# An Acidic-Rimmed, Aromatic Surface and the Nanobody Loops That Cover It

The surface covered by this binder is a shallow, greasy floor with a charged edge. Strands of the target line the floor with tryptophan, phenylalanine, tyrosine and methionine side chains, while glutamates and aspartates stand in and around it. Nearby loops add a hydrophobic ridge and a proline-containing shoulder. Such a surface offers two kinds of grip: aromatic packing in the middle and positive charge toward the acids.

The target is a VOC family protein from Arthrobacter, and the sequence shown may be only one domain of it. The binder is a nanobody, a single antibody domain that makes contact mainly through three loops, CDR1, CDR2 and CDR3. Residues are counted sequentially along each chain shown, not by an antibody numbering scheme.

Target sequence: MPAAPDRFPAGSPCWADLTSSDPARAREFYAGLLGWDTVDLGRASGHYLHFRHNGDVVAGMMQNSPETTFPDFWTVYLASDDAGATAGSAAAAGGQVLLDPARALDQGTVAVLGDPTGAAIGVWQPDTLRGFARIDETRAPVWYELMTNNYPAALEFYRNVFGWETAVLSDTSEFRYSTLQSNGRPVAGVMDAAEGLPEDIPSHWEIYFGHADIDAAAEQAEQLGGSVLSVPEDSDYGRMVQLADPTGAAFWLMAAPEA

Starting nanobody: QVQLQESGGGLVQAGGSLRLSCAASGTIYRNDLMGWYRQAPGKERELVAGIWISGSTKYADSVKGRFTISRDNAKNTVYLQMNSLKPEDTAVYYCAVRRRPHFGIPKPKIYWGQGTQVTVSS

Backbone model:
């Protein structure tokens, strides 16, 4: 899989950040599990943090509101050349603008949208921060997946608003799945989750990070105060497990098959 | 690696009640659906009722209002209370744990119990 591009194609996943009720605890957890260190961007950013792997930025983190009733979560961001135009297109396509386009210091312009199936998705118009500096390797982002309760409506939205070109990976009665194609390679997924999610869990995006040893990572996550949300198991793309950090933000780990 | 032990089936008159229970050995995860499927002669298995660790439930339309699923998380045990039974409810009832499908695993693993017969006489 290629290293991070100089510029992410429009519509492609390009950034992710954690909204955490306990950033200090999260820093310890991700440092132990993924070897990430942090840089605090300072008071003007509200103490937004960059997670880094070997000095390269791989994700962000911010404080969850103390008044929130929402659990802690990871947000995926899709690249845009014009966040304002993307937000306008989303509103016209039956989505919602949850956070109007706004400058994030000198790093870029951020927006947050609700797609018509209720999933929140970030929009990132880069300036000095192009997005991930490291992808598709151990201890870095490797996959991004929408769990949707309305698969056709979701596909239509991302095609119309973000210009997605999609390929059907599976179209059986038990499993519908399409991928976003970028330069002939899959870079994100959409899964029909209408049967697989409880009715009280809305459509949402999930993020995958690379790890060399899934079983050891699952044990270590529990020792660090997190939890294991799914059975560690083999897939066509490597071994996987879903975990939660100590305040409940869910994410996946995925490994390539060991030689 | 999940083993399921069911109990509680039998013969009952229409309008009667039965209570099924199922204990799981092994780990049940937050994303897993635990509950019952049923299979009448000549028909495919269908989901009857399921419950997640969160307490969220799912019911087949044909049993809503008559069946109630509940869960004891400390014991990894689920219970199906079946009230107002009809002859159409006659089937083998299978306890099951269904893993969630995800990227790279398109068919979810389902762990099945051995089944218990429920017969509702008219």
């Amino acid at each position: 899989m290629p290293a991070a591009p100089d510029r992410f194609p429009a519509g492609s996943p390009c950034w992710a950040d954690l909204t955490s009720s306990d950033p200090a605890r999260a820093r310890e957890f991700y440092a132990g599990l993924l070897g990430w260190d942090t840089v605090d961007l300072g008071r003007a950013s509200g103490h937004y943090l960059h997670f880094r792997h070997n000095g390269d930025v791989v994700a962000g983190m911010m404080q969850n509101s103390p008044e929130t009733t929402f659990p802690d979560f990871w947000t995926v961001y899709l690249a845009s050349d014009d966040a304002g135009a993307t937000a306008g297109s989303a509103a016209a396509a039956g989505g919602q603008v949850l956070l109007d386009p706004a400058r994030a210091l000198d790093q870029g312009t951020v927006a947050v949208l609700g797609d018509p199936t209720g999933a929140a998705i970030g929009v990132w118009q880069p300036d000095t921060l192009r997005g991930f500096a490291r992808i598709d390797e151990t201890r870095a982002p490797v996959w991004y997946e929408l769990m949707t309760n309305n698969y056709p409506a979701a596909l239509e939205f991302y095609r119309n608003v973000f210009g997605w070109e999609t390929a059907v990976l599976s179209d059986t009665s038990e499993f519908r799945y399409s991928t976003l194609q970028s330069n002939g390679r899959p870079v994100a997924g959409v899964m029909d989750a209408a049967e697989g999610l409880p009715e009280d869990i809305p459509s949402h995006w999930e993020i995958y990070f690379g790890h060399a040893d899934i079983d050891a990572a699952a044990e270590q996550a529990e020792q660090l105060g997190g939890s294991v949300l799914s059975v560690p198991e083999d897939s066509d793309y490597g071994r996987m497990v879903q975990l939660a950090d100590p305040t409940g933000a869910a994410f996946w780990l995925m490994a390539a098959p060991e030689a | 690696q999940v083993q399921l032990q069911e109990s509680g089936g039998g013969l009952v008159q229409a309008g009667g009640s039965l209570r099924l229970s199922c204990a799981a050995s092994g780990t049940i995860y937050r994303n897993d659906l635990m509950g019952w499927y049923r299979q009448a002669p000549g028909k495919e298995r269908e989901l009857v009722a399921g419950i997640w660790i969160s307490g969220s439930t799912k019911y087949a339309d044909s049993v809503k209002g008559r069946f109630t699923i509940s869960r004891d998380n400390a014991k990894n045990t689920v219970y199906l209370q079946m009230n107002s039974l009809k002859p159409e409810d006659t089937a083998v009832y299978y306890c099951a744990v269904r893993r969630r499908p995800h990227f790279g695993i398109p068919k979810p693993k389902i762990y099945w119990g051995q089944g218990t017969q429920v017969t509702v006489s008219s």

The structures and the effects on binding described here were all computed by a structure prediction model, which scored each interface; none was measured.

In the starting model, CDR3 did most of the work. Binder Phe103 sat among target Trp143, Tyr177, Tyr237, Met240 and Met254. Binder Arg100 formed a salt bridge with target Glu206, and binder Arg98 hydrogen-bonded to the backbone of target Glu195. From CDR1, binder Tyr29 lay along target residues Val228 to Val231. From CDR2, binder Trp52 covered target Leu197 and Pro198, and binder Lys58 paired with target Glu195. Each round below changed the running best at one position.

## 1. p.Pro101Arg

The first mutation replaced a CDR3 proline with a long, positively charged arginine. It was predicted to be harmless, with no clear gain, so the starting design remained the running best. Pro101 had rested against target Phe175. Arg101 kept that contact, reached target Glu174 and hydrogen-bonded to its backbone. The added contacts evidently counted for little in the prediction, perhaps because an exposed, flexible side chain gives up freedom when it is held in place.

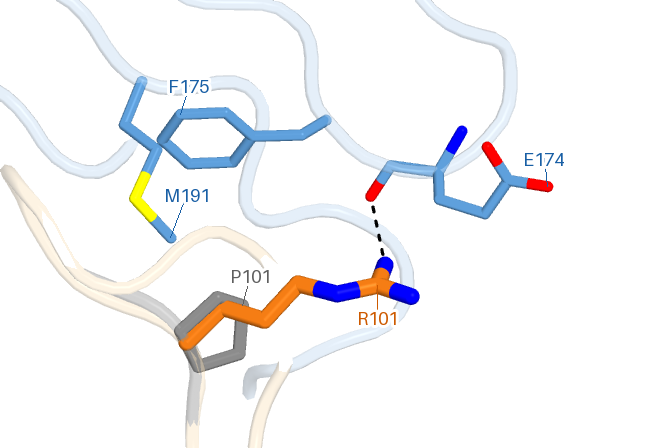
Close-up of p.Pro101Arg near target Glu174, Phe175 and Met191, with the old side chain in gray, the new one in orange and the target's residues in blue. Here and below, any dashes link polar atoms that lie close in one sampled model; the description keeps to bonds found in a majority of the models.

## 2. p.Gly104Lys

Gly104 sits near the middle of CDR3, and this mutation gave it a long, charged side chain. The change was predicted to be harmful and was not kept. The glycine had paired with target Asp236, backbone to backbone. The model could not place the lysine with confidence, so its contacts are unclear. A likely reason for the loss is size: glycine has no side chain, and there may be little room for one here.

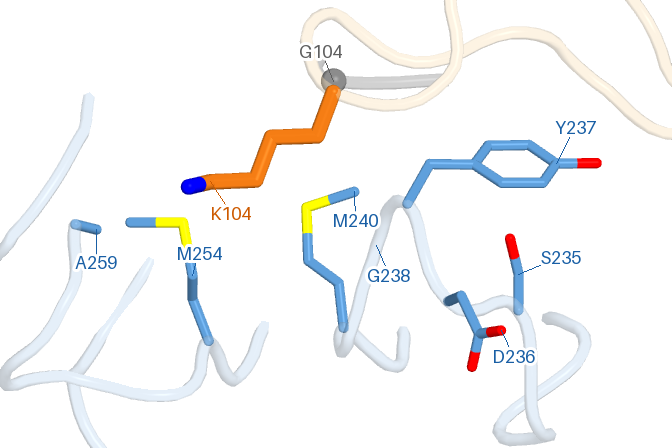
Close-up of p.Gly104Lys near target Ser235, Asp236, Tyr237 and Met240.

## 3. p.Phe103Tyr

Next came the aromatic residue at the center of CDR3, where phenylalanine became tyrosine, a similar ring carrying a hydroxyl group. The mutation was predicted to be helpful, and Tyr103 entered the running best. The ring stayed against target Trp143, Tyr177, Tyr237 and Met254 and gained Leu169, but it lost Met240 and the backbone hydrogen bond to Glu145. Elsewhere, binder Arg100 touched target Gly196 and binder Pro108 touched target Glu174. The hydroxyl may suit this partly polar pocket better than a bare ring, although no new hydrogen bond appeared to confirm it.

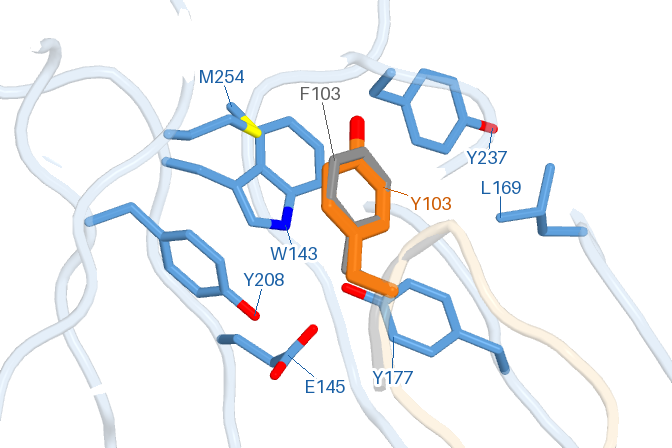
Close-up of p.Phe103Tyr among target Trp143, Leu169, Tyr177, Tyr237 and Met254.

## 4. p.Gly104Asn

Position 104 was tested again, this time with asparagine, which is smaller than lysine and uncharged. The result was predicted to be severely harmful, and the running best kept its glycine. Once more the starting point was the backbone pairing with target Asp236, and once more the new side chain had no reliable position. Even a modest side chain, it seems, was too much here.

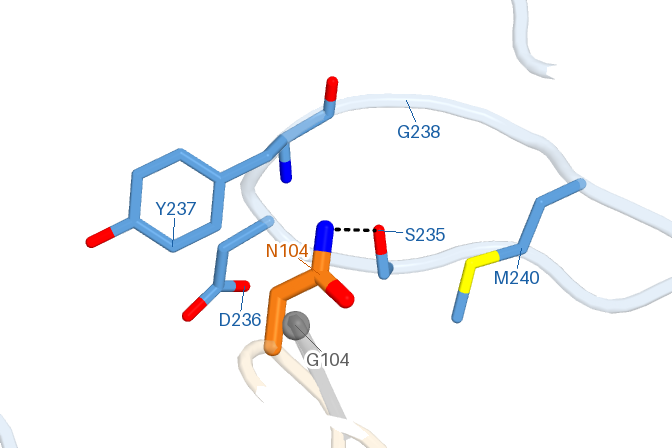
Close-up of p.Gly104Asn near target Ser235, Asp236, Tyr237 and Met240.

## 5. p.Ser56Ala

Ser56 lies in CDR2, at the edge of the interface, and alanine removes its hydroxyl. The mutation was predicted to be harmless, and the running best stood unchanged. Serine had touched target Pro198 and hydrogen-bonded to target Asp200; alanine made only slight contact with either. That hydrogen bond therefore appears to have contributed little, as can happen when a polar group gives up water to make it.

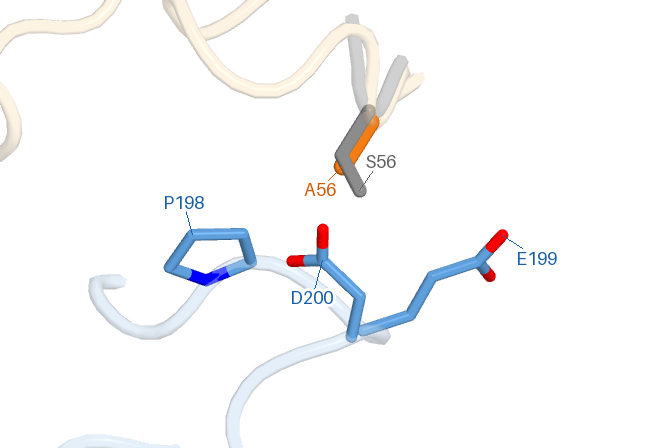
Close-up of p.Ser56Ala near target Pro198, Glu199 and Asp200.

## 6. p.Tyr29Phe

In CDR1, Tyr29 was changed to phenylalanine, which keeps the ring and drops the hydroxyl. This too was predicted to be harmless, and it was not carried forward. The new ring covered the same target residues, Val228, Leu229, Ser230 and Val231. Two contacts elsewhere disappeared, binder Ser56 with target Asp200 and binder Arg100 with target Met147, without a clear cost. The aromatic ring probably matters more at this position than the hydroxyl does.

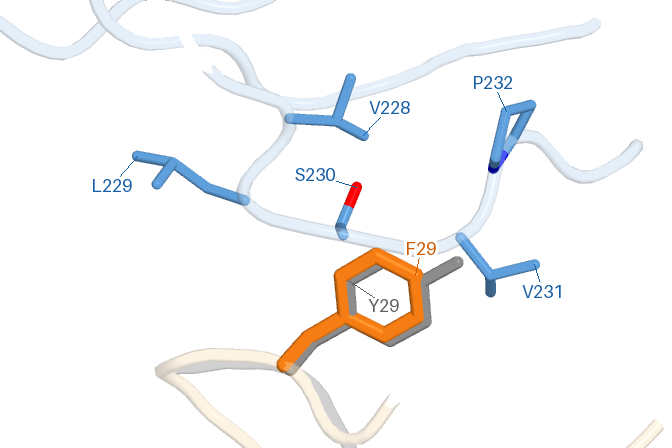
Close-up of p.Tyr29Phe along target Val228, Leu229, Ser230 and Val231.

## 7. p.Ser56Tyr

Back in CDR2, Ser56 was replaced by tyrosine, a much bulkier residue. This mutation was predicted to be harmful, so serine stayed. Tyr56 packed against target Pro198 and Asp200, but the hydrogen bond to Asp200 was gone. Binder Tyr103 regained its backbone hydrogen bond to target Glu145, while binder Pro108 lost target Glu174. Since alanine had been tolerated without the serine's hydrogen bond, the bulk of the tyrosine is the likelier problem.

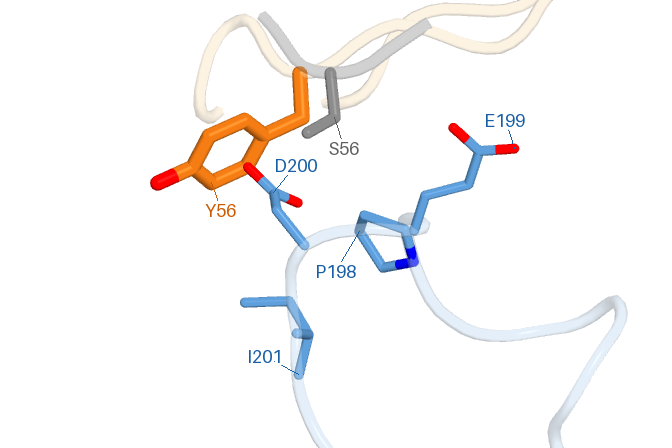
Close-up of p.Ser56Tyr near target Pro198, Glu199, Asp200 and Ile201.

## 8. p.Tyr29Leu

Leucine at position 29 keeps the greasy character but has no ring. It was predicted to be harmful, and the running best retained Tyr29. Leu29 still met target Ser230 and Val231 but lost Val228 and Leu229. Binder Arg100 also lost its contacts with target Met147 and Gly196. Compared with the harmless phenylalanine, this suggests that a broad aromatic ring covers the ridge better than a smaller, branched side chain.

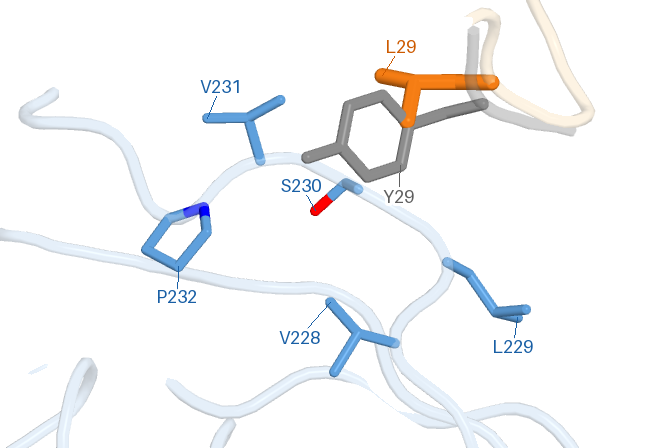
Close-up of p.Tyr29Leu along target Val228, Leu229, Ser230 and Val231.

## 9. p.Gly104Glu

The next mutation put a negatively charged glutamate at position 104. It was predicted to be severely harmful and was dropped. The glycine's backbone partner is target Asp236, itself an acid, and the glutamate could not be placed confidently beside it. Repulsion between like charges may have added to the difficulty of fitting any side chain here.

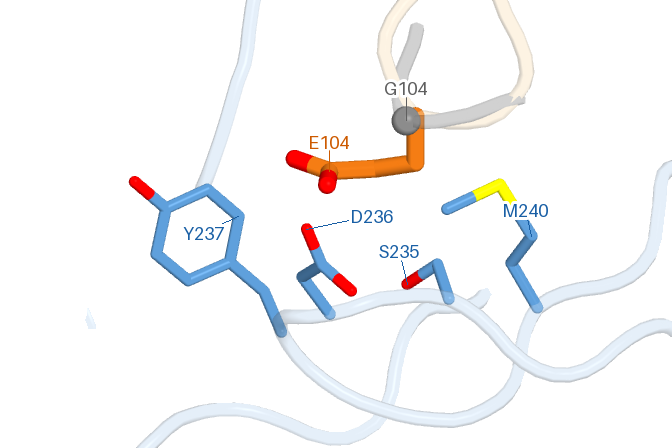
Close-up of p.Gly104Glu near target Ser235, Asp236, Tyr237 and Met240.

## 10. p.Gly104Phe

Phenylalanine then took the same position, offering a large hydrophobic ring close to target Tyr237 and Met240. The prediction was again severely harmful, and Gly104 remained. No dependable placement emerged for the ring. Greasy neighbors were evidently not enough, most simply because the ring is too large for the space.

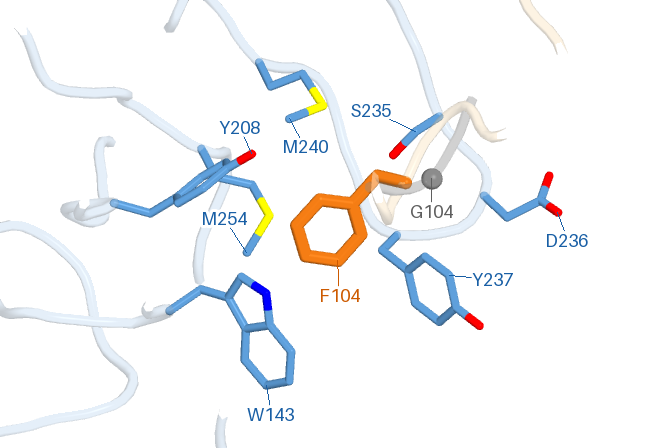
Close-up of p.Gly104Phe near target Trp143, Tyr208, Asp236, Tyr237 and Met240.

## 11. p.Pro106Lys

Toward the end of CDR3, Pro106 was exchanged for lysine, which is longer and positively charged. The mutation was predicted to be strongly helpful, and Lys106 joined Tyr103 in the running best. Both the proline and the lysine packed on target Phe175. The gains lay elsewhere: binder Tyr29 reached target Pro232, binder Asn31 paired backbone to backbone with target Leu229, and binder His102 hydrogen-bonded to target Glu233. A positive charge may suit this acidic region, but no salt bridge was seen, and the contacts do not fully explain so large an effect.

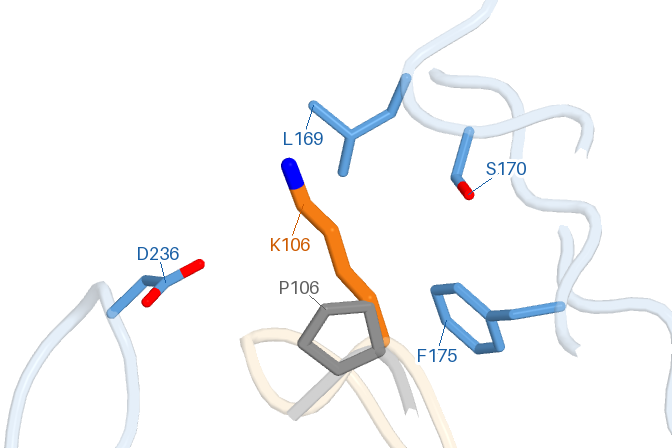
Close-up of p.Pro106Lys near target Leu169, Ser170, Phe175 and Asp236.

## 12. p.Arg98Gly

Arg98 stands at the start of the CDR3 contact stretch, and glycine removes its whole side chain. This was predicted to be severely harmful, so the arginine stayed. Arg98 had hydrogen-bonded to the backbone of target Glu195; Gly98 kept no steady contact with the target. Binder Lys58 formed a hydrogen bond to that same backbone, yet this did not make up the loss. Binder Tyr29 also let go of target Pro232. The likeliest cause is the missing long, polar, charged side chain.

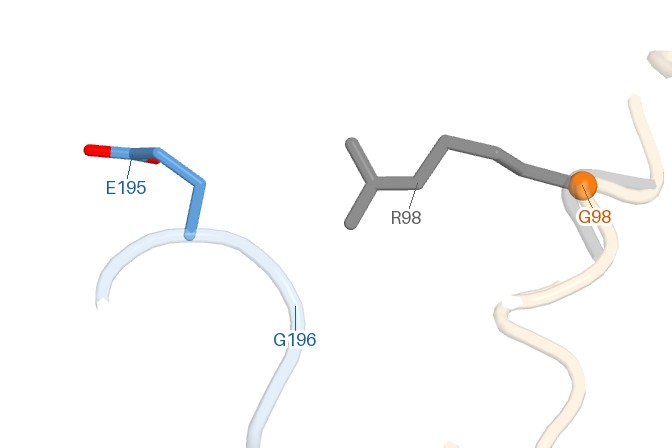
Close-up of p.Arg98Gly near target Glu195 and Gly196.

## 13. p.Arg99Tyr

At the neighboring position, arginine gave way to tyrosine, trading charge for an aromatic ring. The mutation was predicted to be harmful and was not adopted. Both residues packed on target Val231, so the direct contact explains little. Binder Arg30 and Asn31 lost their backbone pairings with target Leu229, and Tyr29 lost Pro232. In return, Asn31 met target Leu197, and binder Arg100 gained target Gln242 and Trp252. The weakened CDR1 contacts may account for the result.

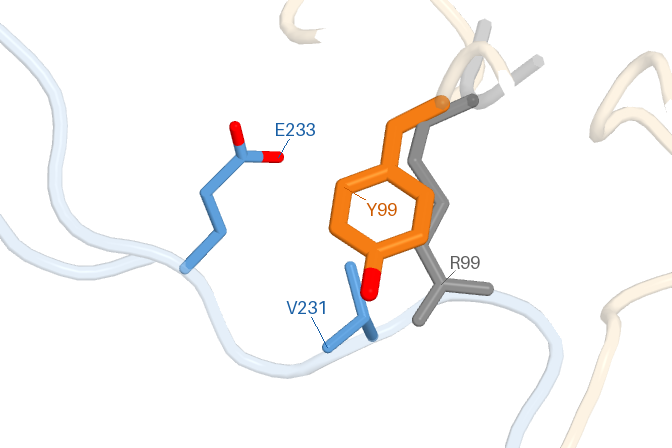
Close-up of p.Arg99Tyr near target Val231 and Glu233.

## 14. p.Gly104Tyr

Tyrosine was the next residue tried at position 104, combining a large ring with a hydroxyl. It was predicted to be severely harmful, leaving the running best as it was. As before, glycine's backbone pairing with target Asp236 was the reference, and the replacement side chain could not be located with confidence. Its bulk is the simplest explanation.

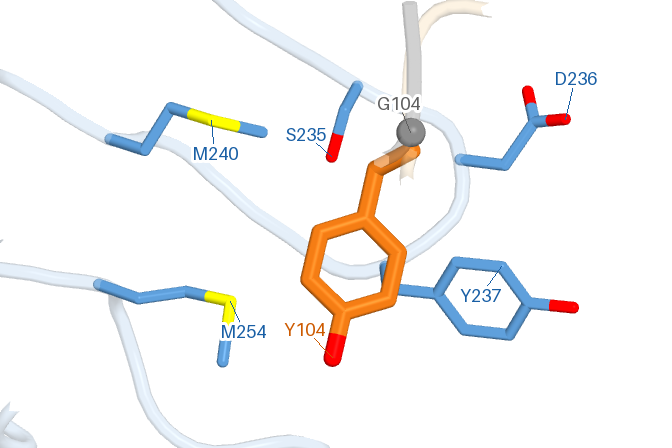
Close-up of p.Gly104Tyr near target Ser235, Asp236, Tyr237, Met240 and Met254.

## 15. p.Tyr103Pro

Finally, the central Tyr103 was replaced by proline, a small, rigid residue without an aromatic ring. The change was predicted to be severely harmful and was rejected. In the running best, Tyr103 had packed on target Trp143, Tyr177, Tyr208, Tyr237, Met240 and Met254, with a backbone hydrogen bond to Glu145. Pro103 touched only Phe175 and Tyr177. Binder Arg100 gained a salt bridge with Glu145, but Tyr29 lost Pro232 and His102 lost its hydrogen bond to Glu233. Losing the ring probably emptied the center of the interface.

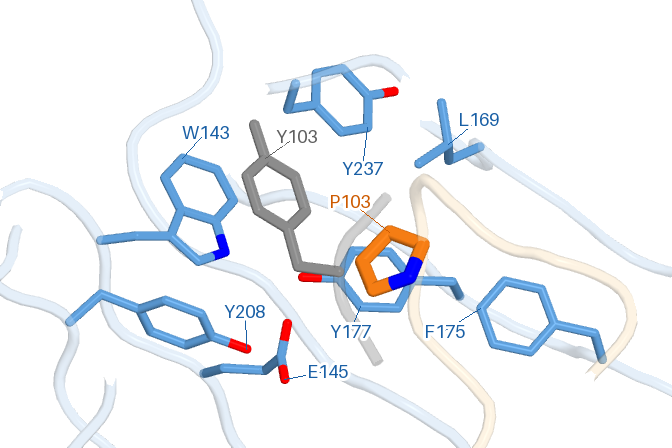
Close-up of p.Tyr103Pro among target Trp143, Glu145, Phe175, Tyr177, Tyr208 and Tyr237.

## The design after the last round

The overall best was the design from round 11, which carries p.Phe103Tyr and p.Pro106Lys. It is predicted to bind far better than the starting nanobody, though the model is only moderately confident in its interface.

Final nanobody: QVQLQESGGGLVQAGGSLRLSCAASGTIYRNDLMGWYRQAPGKERELVAGIWISGSTKYADSVKGRFTISRDNAKNTVYLQMNSLKPEDTAVYYCAVRRRPHYGIKKPKIYWGQGTQVTVSS

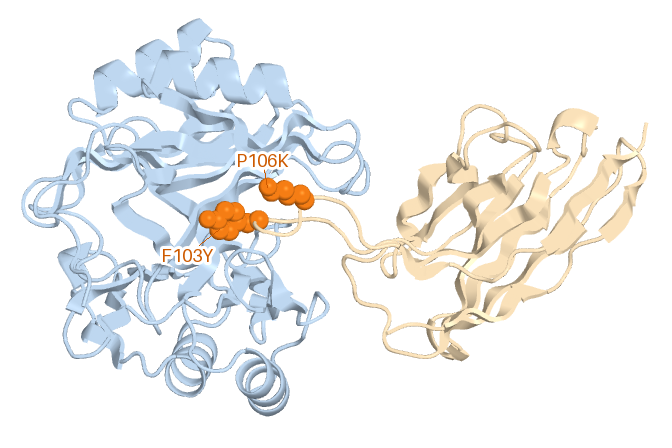
The whole final complex, with the target in pale blue, the binder in pale orange, and the side chains of Tyr103 and Lys106, which differ from the start, as orange spheres.

## What this target wants from a binder

The predictions favor a binder that fills the target's aromatic and methionine-lined floor with a ring. Position 103 carries that role: tyrosine was preferred to phenylalanine, and proline failed badly. Beside it, position 104 should stay glycine, since charged, polar and aromatic replacements were all predicted to be harmful.

Around this center, positive charge looks useful, but where it sits matters. Arginine is favored at 98, where it holds the backbone of target Glu195, and at 99, though tyrosine was the only alternative tried there and the reason for its failure is less certain. Lysine at 106 brought the largest predicted gain, for reasons the contacts only partly show. Arginine at 101 made no clear difference, so extra charge is not helpful everywhere.

At the edges, position 29 needs an aromatic ring to lie along target Val228 to Val231; tyrosine and phenylalanine served equally well, and leucine did not. Position 56 favors a small residue, serine or alanine, over a bulky tyrosine. Binder Trp52, Lys58 and Arg100 also make contacts worth preserving, but they were never varied, so their importance remains an expectation.